Side-chain swaps in a minibinder against a bacterial GIY-YIG nuclease family protein

The binder covers a patch of helix, strand and loop on its target, a bacterial GIY-YIG nuclease family protein. This surface mixes nonpolar leucine, isoleucine, proline and alanine with threonines, a glutamate and several positively charged arginines and lysines. The binder, 65 residues long, meets it with its second and third helices.

Target sequence: MTDMLYVARSRSLQDWGGEVGLTKHLYKVGLGVGTAKDIEQSLSAAQCAGRGDWSVIKCVEAEGLDEADALTRLAAKEALIDPRYYPQIKGERGIVKVKPANVENHFLVQNALAGEHQKAVRVIPLTIAAYLLRAAAG

Starting binder sequence: MERLRREFLRILRREFGAEPVAQVVPFLEEAEDEEELRHTFRIASEEAEEMREEEERRTGRGPHN

This is the structural model for those sequences.
Amino acid sequence: MTDMLYVARSRSLQDWGGEVGLTKHLYKVGLGVGTAKDIEQSLSAAQCAGRGDWSVIKCVEAEGLDEADALTRLAAKEALIDPRYYPQIKGERGIVKVKPANVENHFLVQNALAGEHQKAVRVIPLTIAAYLLRAAAG
Amino acid sequence: MERLRREFLRILRREFGAEPVAQVVPFLEEAEDEEELRHTFRIASEEAEEMREEEERRTGRGPHN
Repeated sequence: MTDMLYVARSRSLQDWGGEVGLTKHLYKVGLGVGTAKDIEQSLSAAQCAGRGDWSVIKCVEAEGLDEADALTRLAAKEALIDPRYYPQIKGERGIVKVKPANVENHFLVQNALAGEHQKAVRVIPLTIAAYLLRAAAG
Repeated sequence: MERLRREFLRILRREFGAEPVAQVVPFLEEAEDEEELRHTFRIASEEAEEMREEEERRTGRGPHN
């Protein structure tokens, strides 16, 4: 079994985020064990943040990464939801409010360094997850 | 595994068109084993549909409410 740094989303939690004026771009970042399927089944079965509809978007090998350290690095770039102020997430850690502009800038810079004059960079779950994994892994 | 990757890309292009698929191609290309590739294909299919729906909203061609 391999420790993996993952990015997951719950559509019902994202709907809640939009409804309460936070954002629909809510993602969970953390460490899990096994494949993306193993992790999403575990998150859903455990009812993380009170939700049973988790999907892991992307995950990468953690290489001895500490979860608290990864979330601290991520918090320097994106806002993590404080579960003390949002009882609806049931104490769950690692729920991040993603700013679409940060994702866009990340890939625009990456593309420019590769010599590509990119048109639009789409902010979608896969590009968001790639950005978050990079931010958390350091 | 290259054969499977080509088949998944063919399916996505057929179902969603080339433009939505272009953003997810790199993620299918970076998959390193069949399990990762199949998982990424599922995610990419969902995202391609979301990209198409978002484009419809941005151009004002979505449903009236």

All structures and effects on binding here are computed, and none is measured. Each round makes its swaps on the template, the best design so far, and is compared with it.

Round 1. Swapping Glu35 to Asp, in the binder's third helix, is predicted to be harmless. The glutamate rests against target Thr35, while aspartate, with the same charge but one carbon fewer, holds no lasting contact. That touch seems to contribute little. With nothing gained, the starting design remains the template.

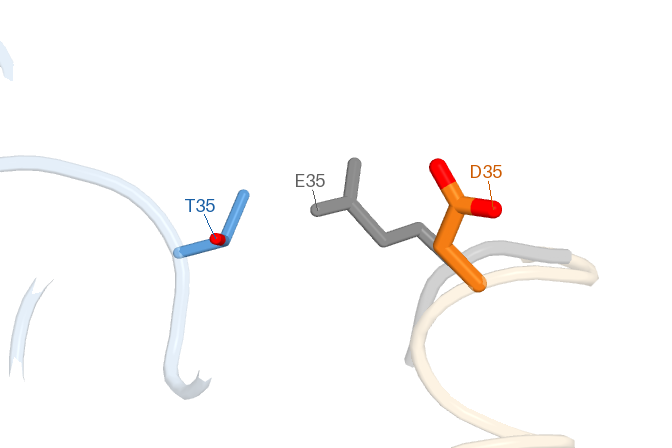
Binder Glu35 to Asp beside target Thr35, with the old side chain in gray, the new one in orange and the target in blue. Throughout, dashed lines are the polar contacts of just the one model drawn; the description keeps to bonds found in a majority of the models.

Round 2. Glu50 to Tyr, further along the same helix, leaves predicted binding about where it was. The glutamate's salt bridge with target Arg9 goes, and the tyrosine lies against target Arg11 instead. Aromatic rings sit well on arginine, so one interaction may be making up for the other. The template keeps Glu50.

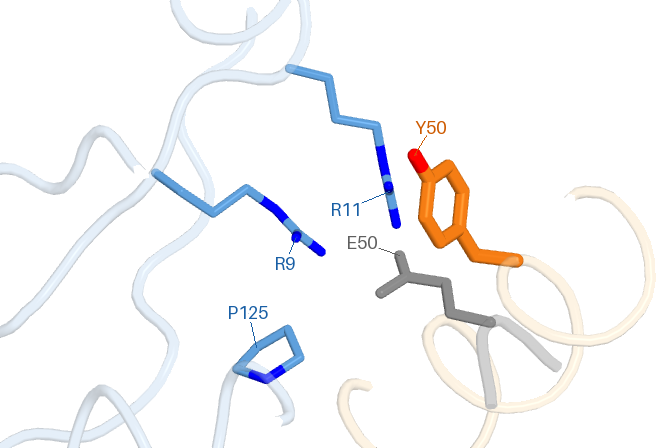
Binder Glu50 to Tyr, with target Arg9, Arg11 and Pro125.

Round 3. Phe27 to Leu and Glu30 to Asp, both in the second helix, are together predicted to weaken binding greatly. In the template, Phe27 nestles among target Lys58, Leu126, Thr127 and Ala130, and Glu30 pairs with the charge of that same lysine. The variant cannot be placed reliably on the target. Each swap keeps the general chemistry but shortens the side chain, which suggests that reach matters here, though the loss cannot be assigned to either alone. Neither is kept.

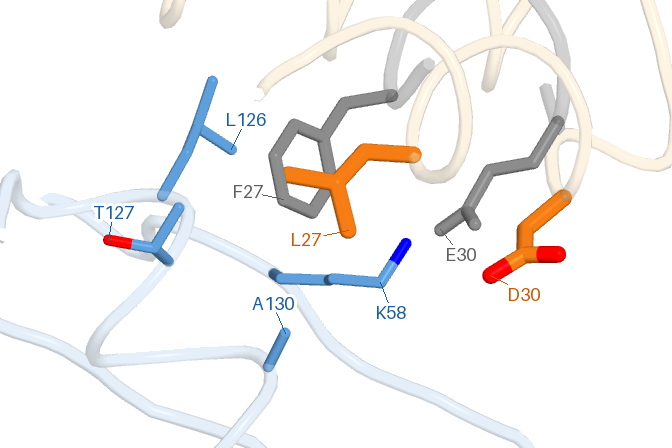
Binder Phe27 to Leu and Glu30 to Asp, with target Lys58, Leu126, Thr127 and Ala130.

Round 4. Changing Glu19 to Met in the second helix is predicted to make little difference. The glutamate has no consistent partner on the target in this template, and methionine only grazes target Arg122. So light a touch probably buries too little surface to matter, and the template stays as it is.

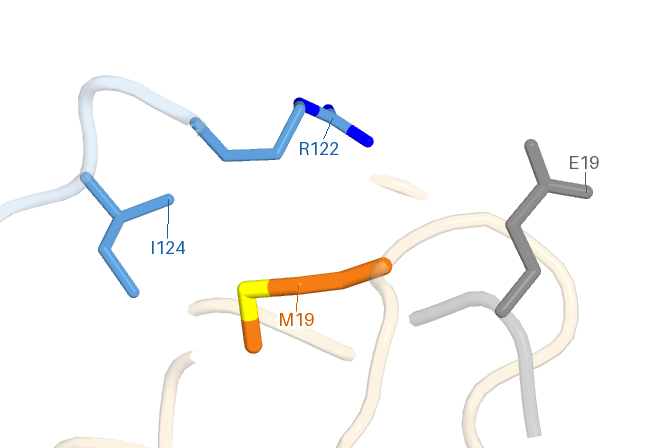
Binder Glu19 to Met near target Arg122 and Ile124, with the old binder laid onto the new pose.

Round 5. Phe27 to Gln, on its own, is predicted to be harmful. The ring that lay against target Leu126 and its neighbours gives way to a flexible, polar amide, and the binder's position becomes uncertain. Glutamine is presumably a poor cover for a patch that offers mostly hydrocarbon, including the stem of target Lys58. Phe27 stays.

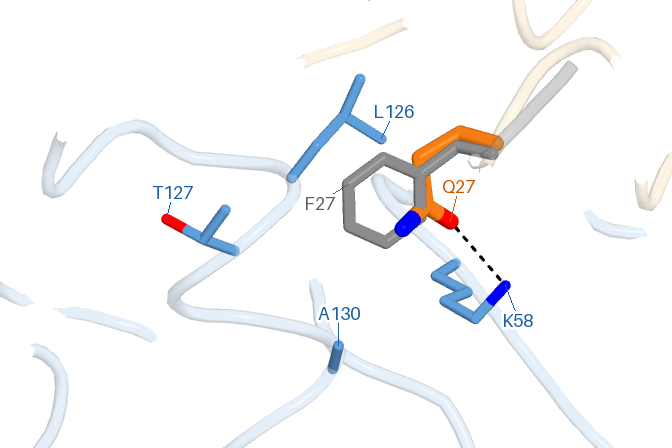
Binder Phe27 to Gln, with target Lys58, Leu126, Thr127 and Ala130.

Round 6. With Phe27 to Asn, binding is predicted to weaken sharply. Again there is no dependable bound arrangement from which to read new contacts. Asparagine carries glutamine's amide on a shorter stem, so the larger loss fits the idea that the patch around target Leu126 needs both bulk and a nonpolar face. The swap is dropped.

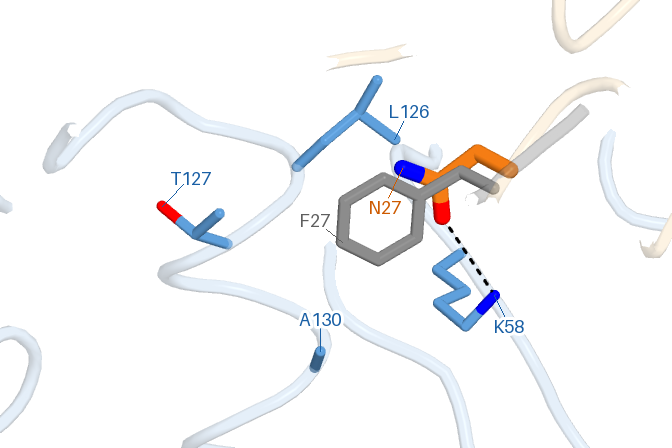
Binder Phe27 to Asn, with target Lys58, Leu126, Thr127 and Ala130.

Round 7. Glu47 to Asn, in the third helix, is predicted to strengthen binding. The glutamate sits against target Pro125 and Leu126 and hydrogen bonds to the backbone of that leucine. Asparagine keeps all of this and also meets target Ile124. A compact, neutral amide may suit these nonpolar surroundings because it can satisfy the backbone without drawing a charge out of water. Asn47 enters the template.

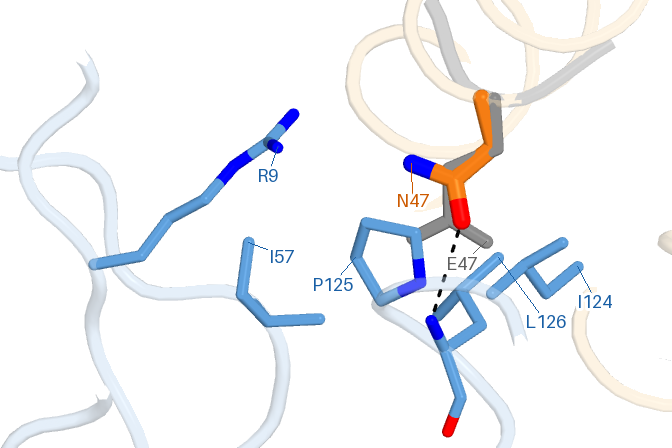
Binder Glu47 to Asn, with target Arg9, Ile57, Ile124, Pro125 and Leu126.

Round 8. Pairing Glu30 to Phe with Asn47 to Met is predicted to be very harmful. Phe30 gives up the salt bridge to target Lys58 and finds no stable contact in return. Met47 still lies along target Ile124, Pro125 and Leu126, but the backbone hydrogen bond is gone. Nonpolar bulk apparently cannot stand in for these polar links, although the share of each swap is unknown. The template retains Glu30 and Asn47.

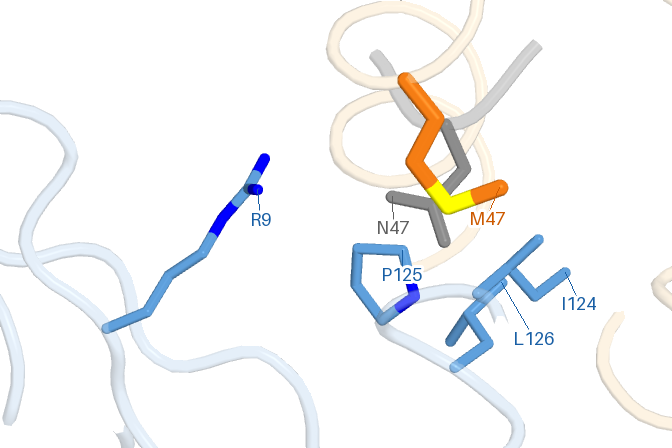
Binder Asn47 to Met, with target Arg9, Ile124, Pro125 and Leu126.

Round 9. Glu30 to Arg, together with Ile43 to Met in the third helix, is predicted to weaken binding severely. The template's Ile43 presses against target Ile57 and Leu126, while its Glu30 pairs with target Lys58. The variant has no trustworthy placement. Arginine could repel the lysine, and flexible methionine could fit less snugly than branched isoleucine, but this round cannot separate the two. Both are set aside.

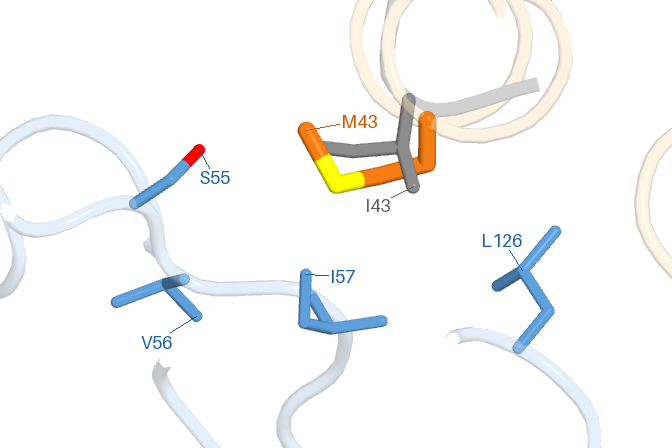
Binder Ile43 to Met, with target Ser55, Val56, Ile57 and Leu126.

Round 10. Phe27 to Gln, now on the template carrying Asn47, is predicted to be strongly harmful. Without the ring against target Lys58, Leu126, Thr127 and Ala130, the modelled binder again has no well-defined seat. The gain at binder position 47 does not appear to make the phenylalanine dispensable, and the template is unchanged.

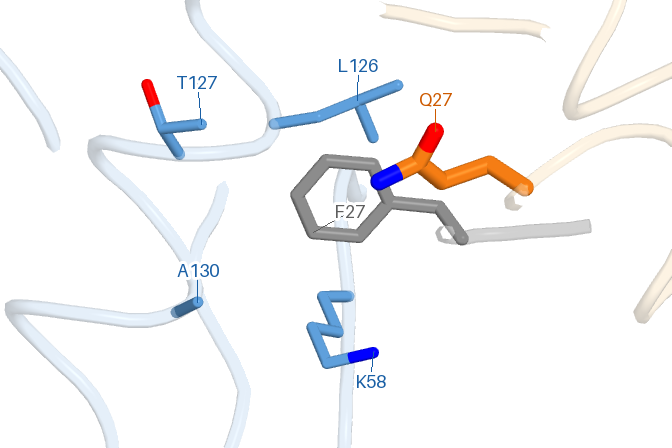
Binder Phe27 to Gln, shown beside target Lys58, Leu126, Thr127 and Ala130.

Round 11. Combining Arg3 to Glu, in the first helix, with Phe27 to Glu is predicted to weaken binding by a wide margin. Binder Arg3 has no regular contact with the target, and the variant's own contacts are too uncertain to read. A charge in place of the ring on target Leu126 is the likelier cause, given the other swaps at position 27, but an effect of Glu3 cannot be excluded. Neither swap goes forward.

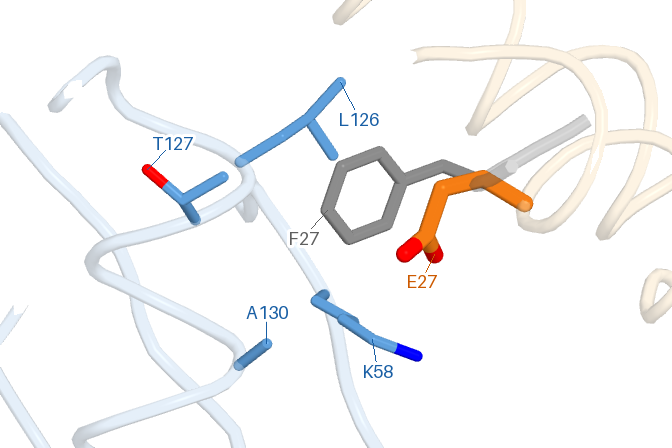
Binder Phe27 to Glu near target Lys58, Leu126, Thr127 and Ala130, with the variant laid onto the earlier design's pose.

Round 12. Glu50 to Trp is predicted to be highly harmful. In the current template, the glutamate forms salt bridges with target Arg9 and Arg11. Tryptophan loses these and leans on target His25, Ile124 and Pro125. Tyrosine was tolerated in round 2, so a ring as such seems not to be the problem, but tyrosine stayed beside an arginine and replaced a glutamate paired only with target Arg9. Tryptophan may give up more, or be too bulky to fit the same way. Glu50 remains.

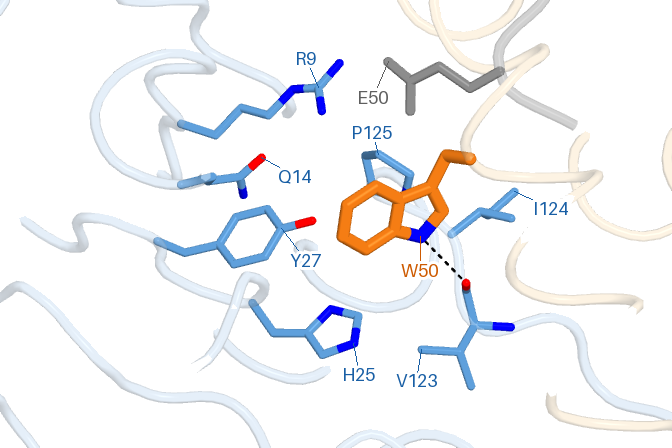
Binder Glu50 to Trp, with target residues including Arg9, His25, Ile124 and Pro125.

Round 13. Swapping Glu30 to Gln is predicted to weaken binding. Glutamine is nearly the same size and still reaches target Lys58, but a hydrogen bond replaces the salt bridge. Elsewhere, binder Asn47 loses both its packing and its backbone hydrogen bond with target Leu126, and binder Met51 leaves target Ile124, while binder Glu53 gains a salt bridge to target Arg11. This suggests that the charge at position 30 helps hold the wider interface in register. The template keeps the glutamate.

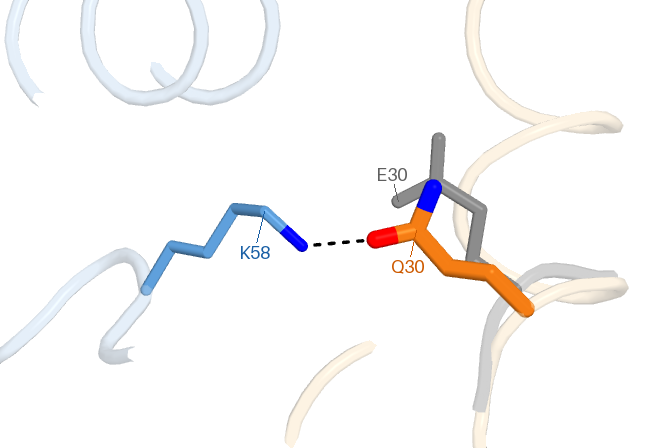
Binder Glu30 to Gln, with target Lys58.

Round 14. Ile11 to Arg and Phe16 to Tyr, both in the binder's first helix, are jointly predicted to be helpful. Neither position holds a contact with the target before or after, so the contacts do not explain the gain. The more polar side chains might act through the binder's own fold, and neither can be credited alone. Both join the template.

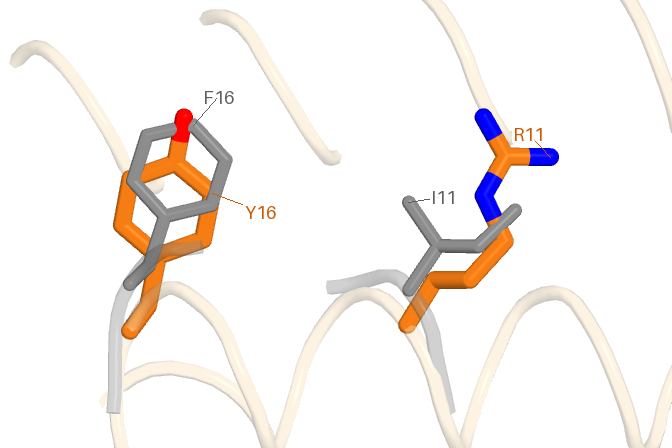
Binder Ile11 to Arg and Phe16 to Tyr, with no target residue close enough to be drawn.

Round 15. Changing Gln23 to His, in the second helix, is predicted to strengthen binding. Glutamine lies against target Arg122 and hydrogen bonds to its backbone. Histidine loses that bond but stays on the arginine and extends to target Ala120. A salt bridge that binder Glu19 makes with target Arg122 in this template also disappears. The flat ring may cover this loop well enough to outweigh the lost polar links. His23 is carried forward.

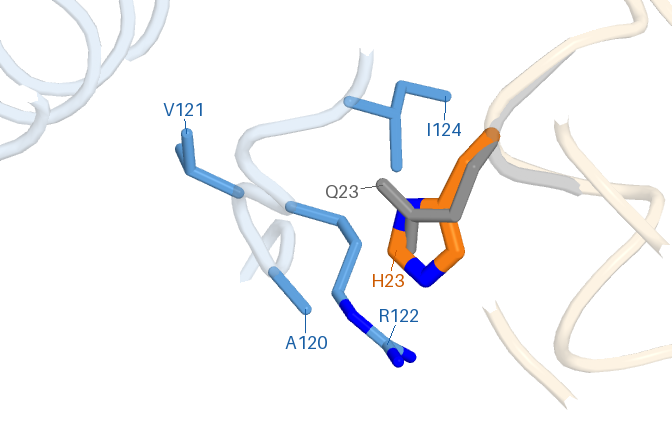
Binder Gln23 to His, with target Ala120, Val121, Arg122 and Ile124.

Round 16. Glu35 to Asn is predicted to neither help nor harm. In this template, the glutamate both touches and hydrogen bonds to target Thr35, whereas asparagine makes no persistent contact. As with aspartate in round 1, the loss costs little, perhaps because water serves the threonine about as well. The template keeps Glu35.

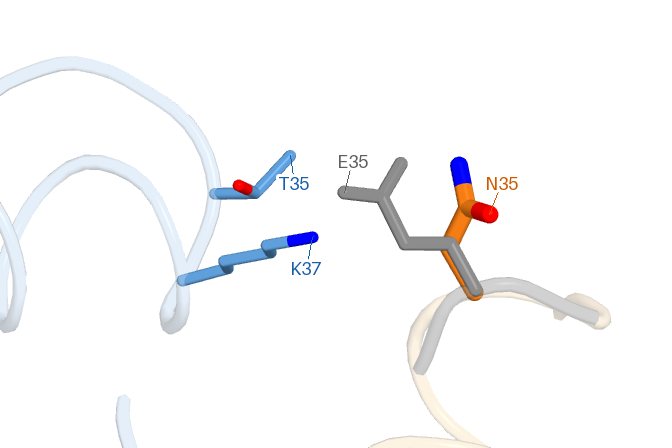
Binder Glu35 to Asn, with target Thr35 and Lys37.

The best design overall is the template from round 15, which carries Ile11 to Arg, Phe16 to Tyr, Gln23 to His and Glu47 to Asn. It is predicted to bind far better than the starting design, and its interface is modelled with confidence.

Final binder sequence: MERLRREFLRRLRREYGAEPVAHVVPFLEEAEDEEELRHTFRIASENAEEMREEEERRTGRGPHN

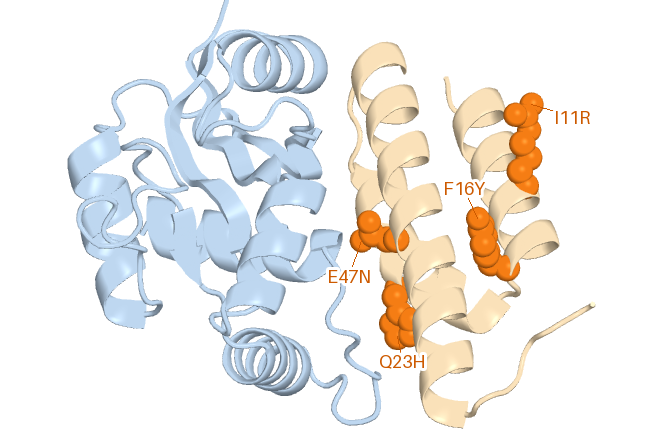
The whole final complex, with the target in pale blue, the binder in pale orange and the side chains that differ from the start as orange spheres.

Against this target, the predictions favor a nonpolar centre in which binder Val24, Phe27 and Ile43 gather around target Leu126. The case is clearest for a large aromatic side chain at position 27, since Val24 is never varied and Ile43 changes only alongside another swap. Beside this centre, they favor a small neutral amide at binder position 47 that hydrogen bonds to the backbone of target Leu126, and a histidine at binder position 23 against target Ala120 and Arg122.

Around the centre, the predictions favor glutamates facing the target's positive charges: binder Glu30 with target Lys58, and binder Glu50 with target Arg9 and Arg11, although tyrosine at position 50 does about as well in the starting design. The final model also links binder His39 to the backbone of target Val56, binder Arg42 to target Glu40 and binder Glu54 to target Arg122, but no swap tests these. Binder position 35 tolerates shorter polar residues, and the binder's own Arg11 and Tyr16 are favored as a pair, away from the interface.

The swaps predicted to be best avoided are polar replacements for Phe27, removal of the negative charge at position 30 and tryptophan at position 50. Leucine at 27, aspartate at 30 and methionine at 43 or 47 also call for caution, though each appears only as half of a pair predicted to be harmful.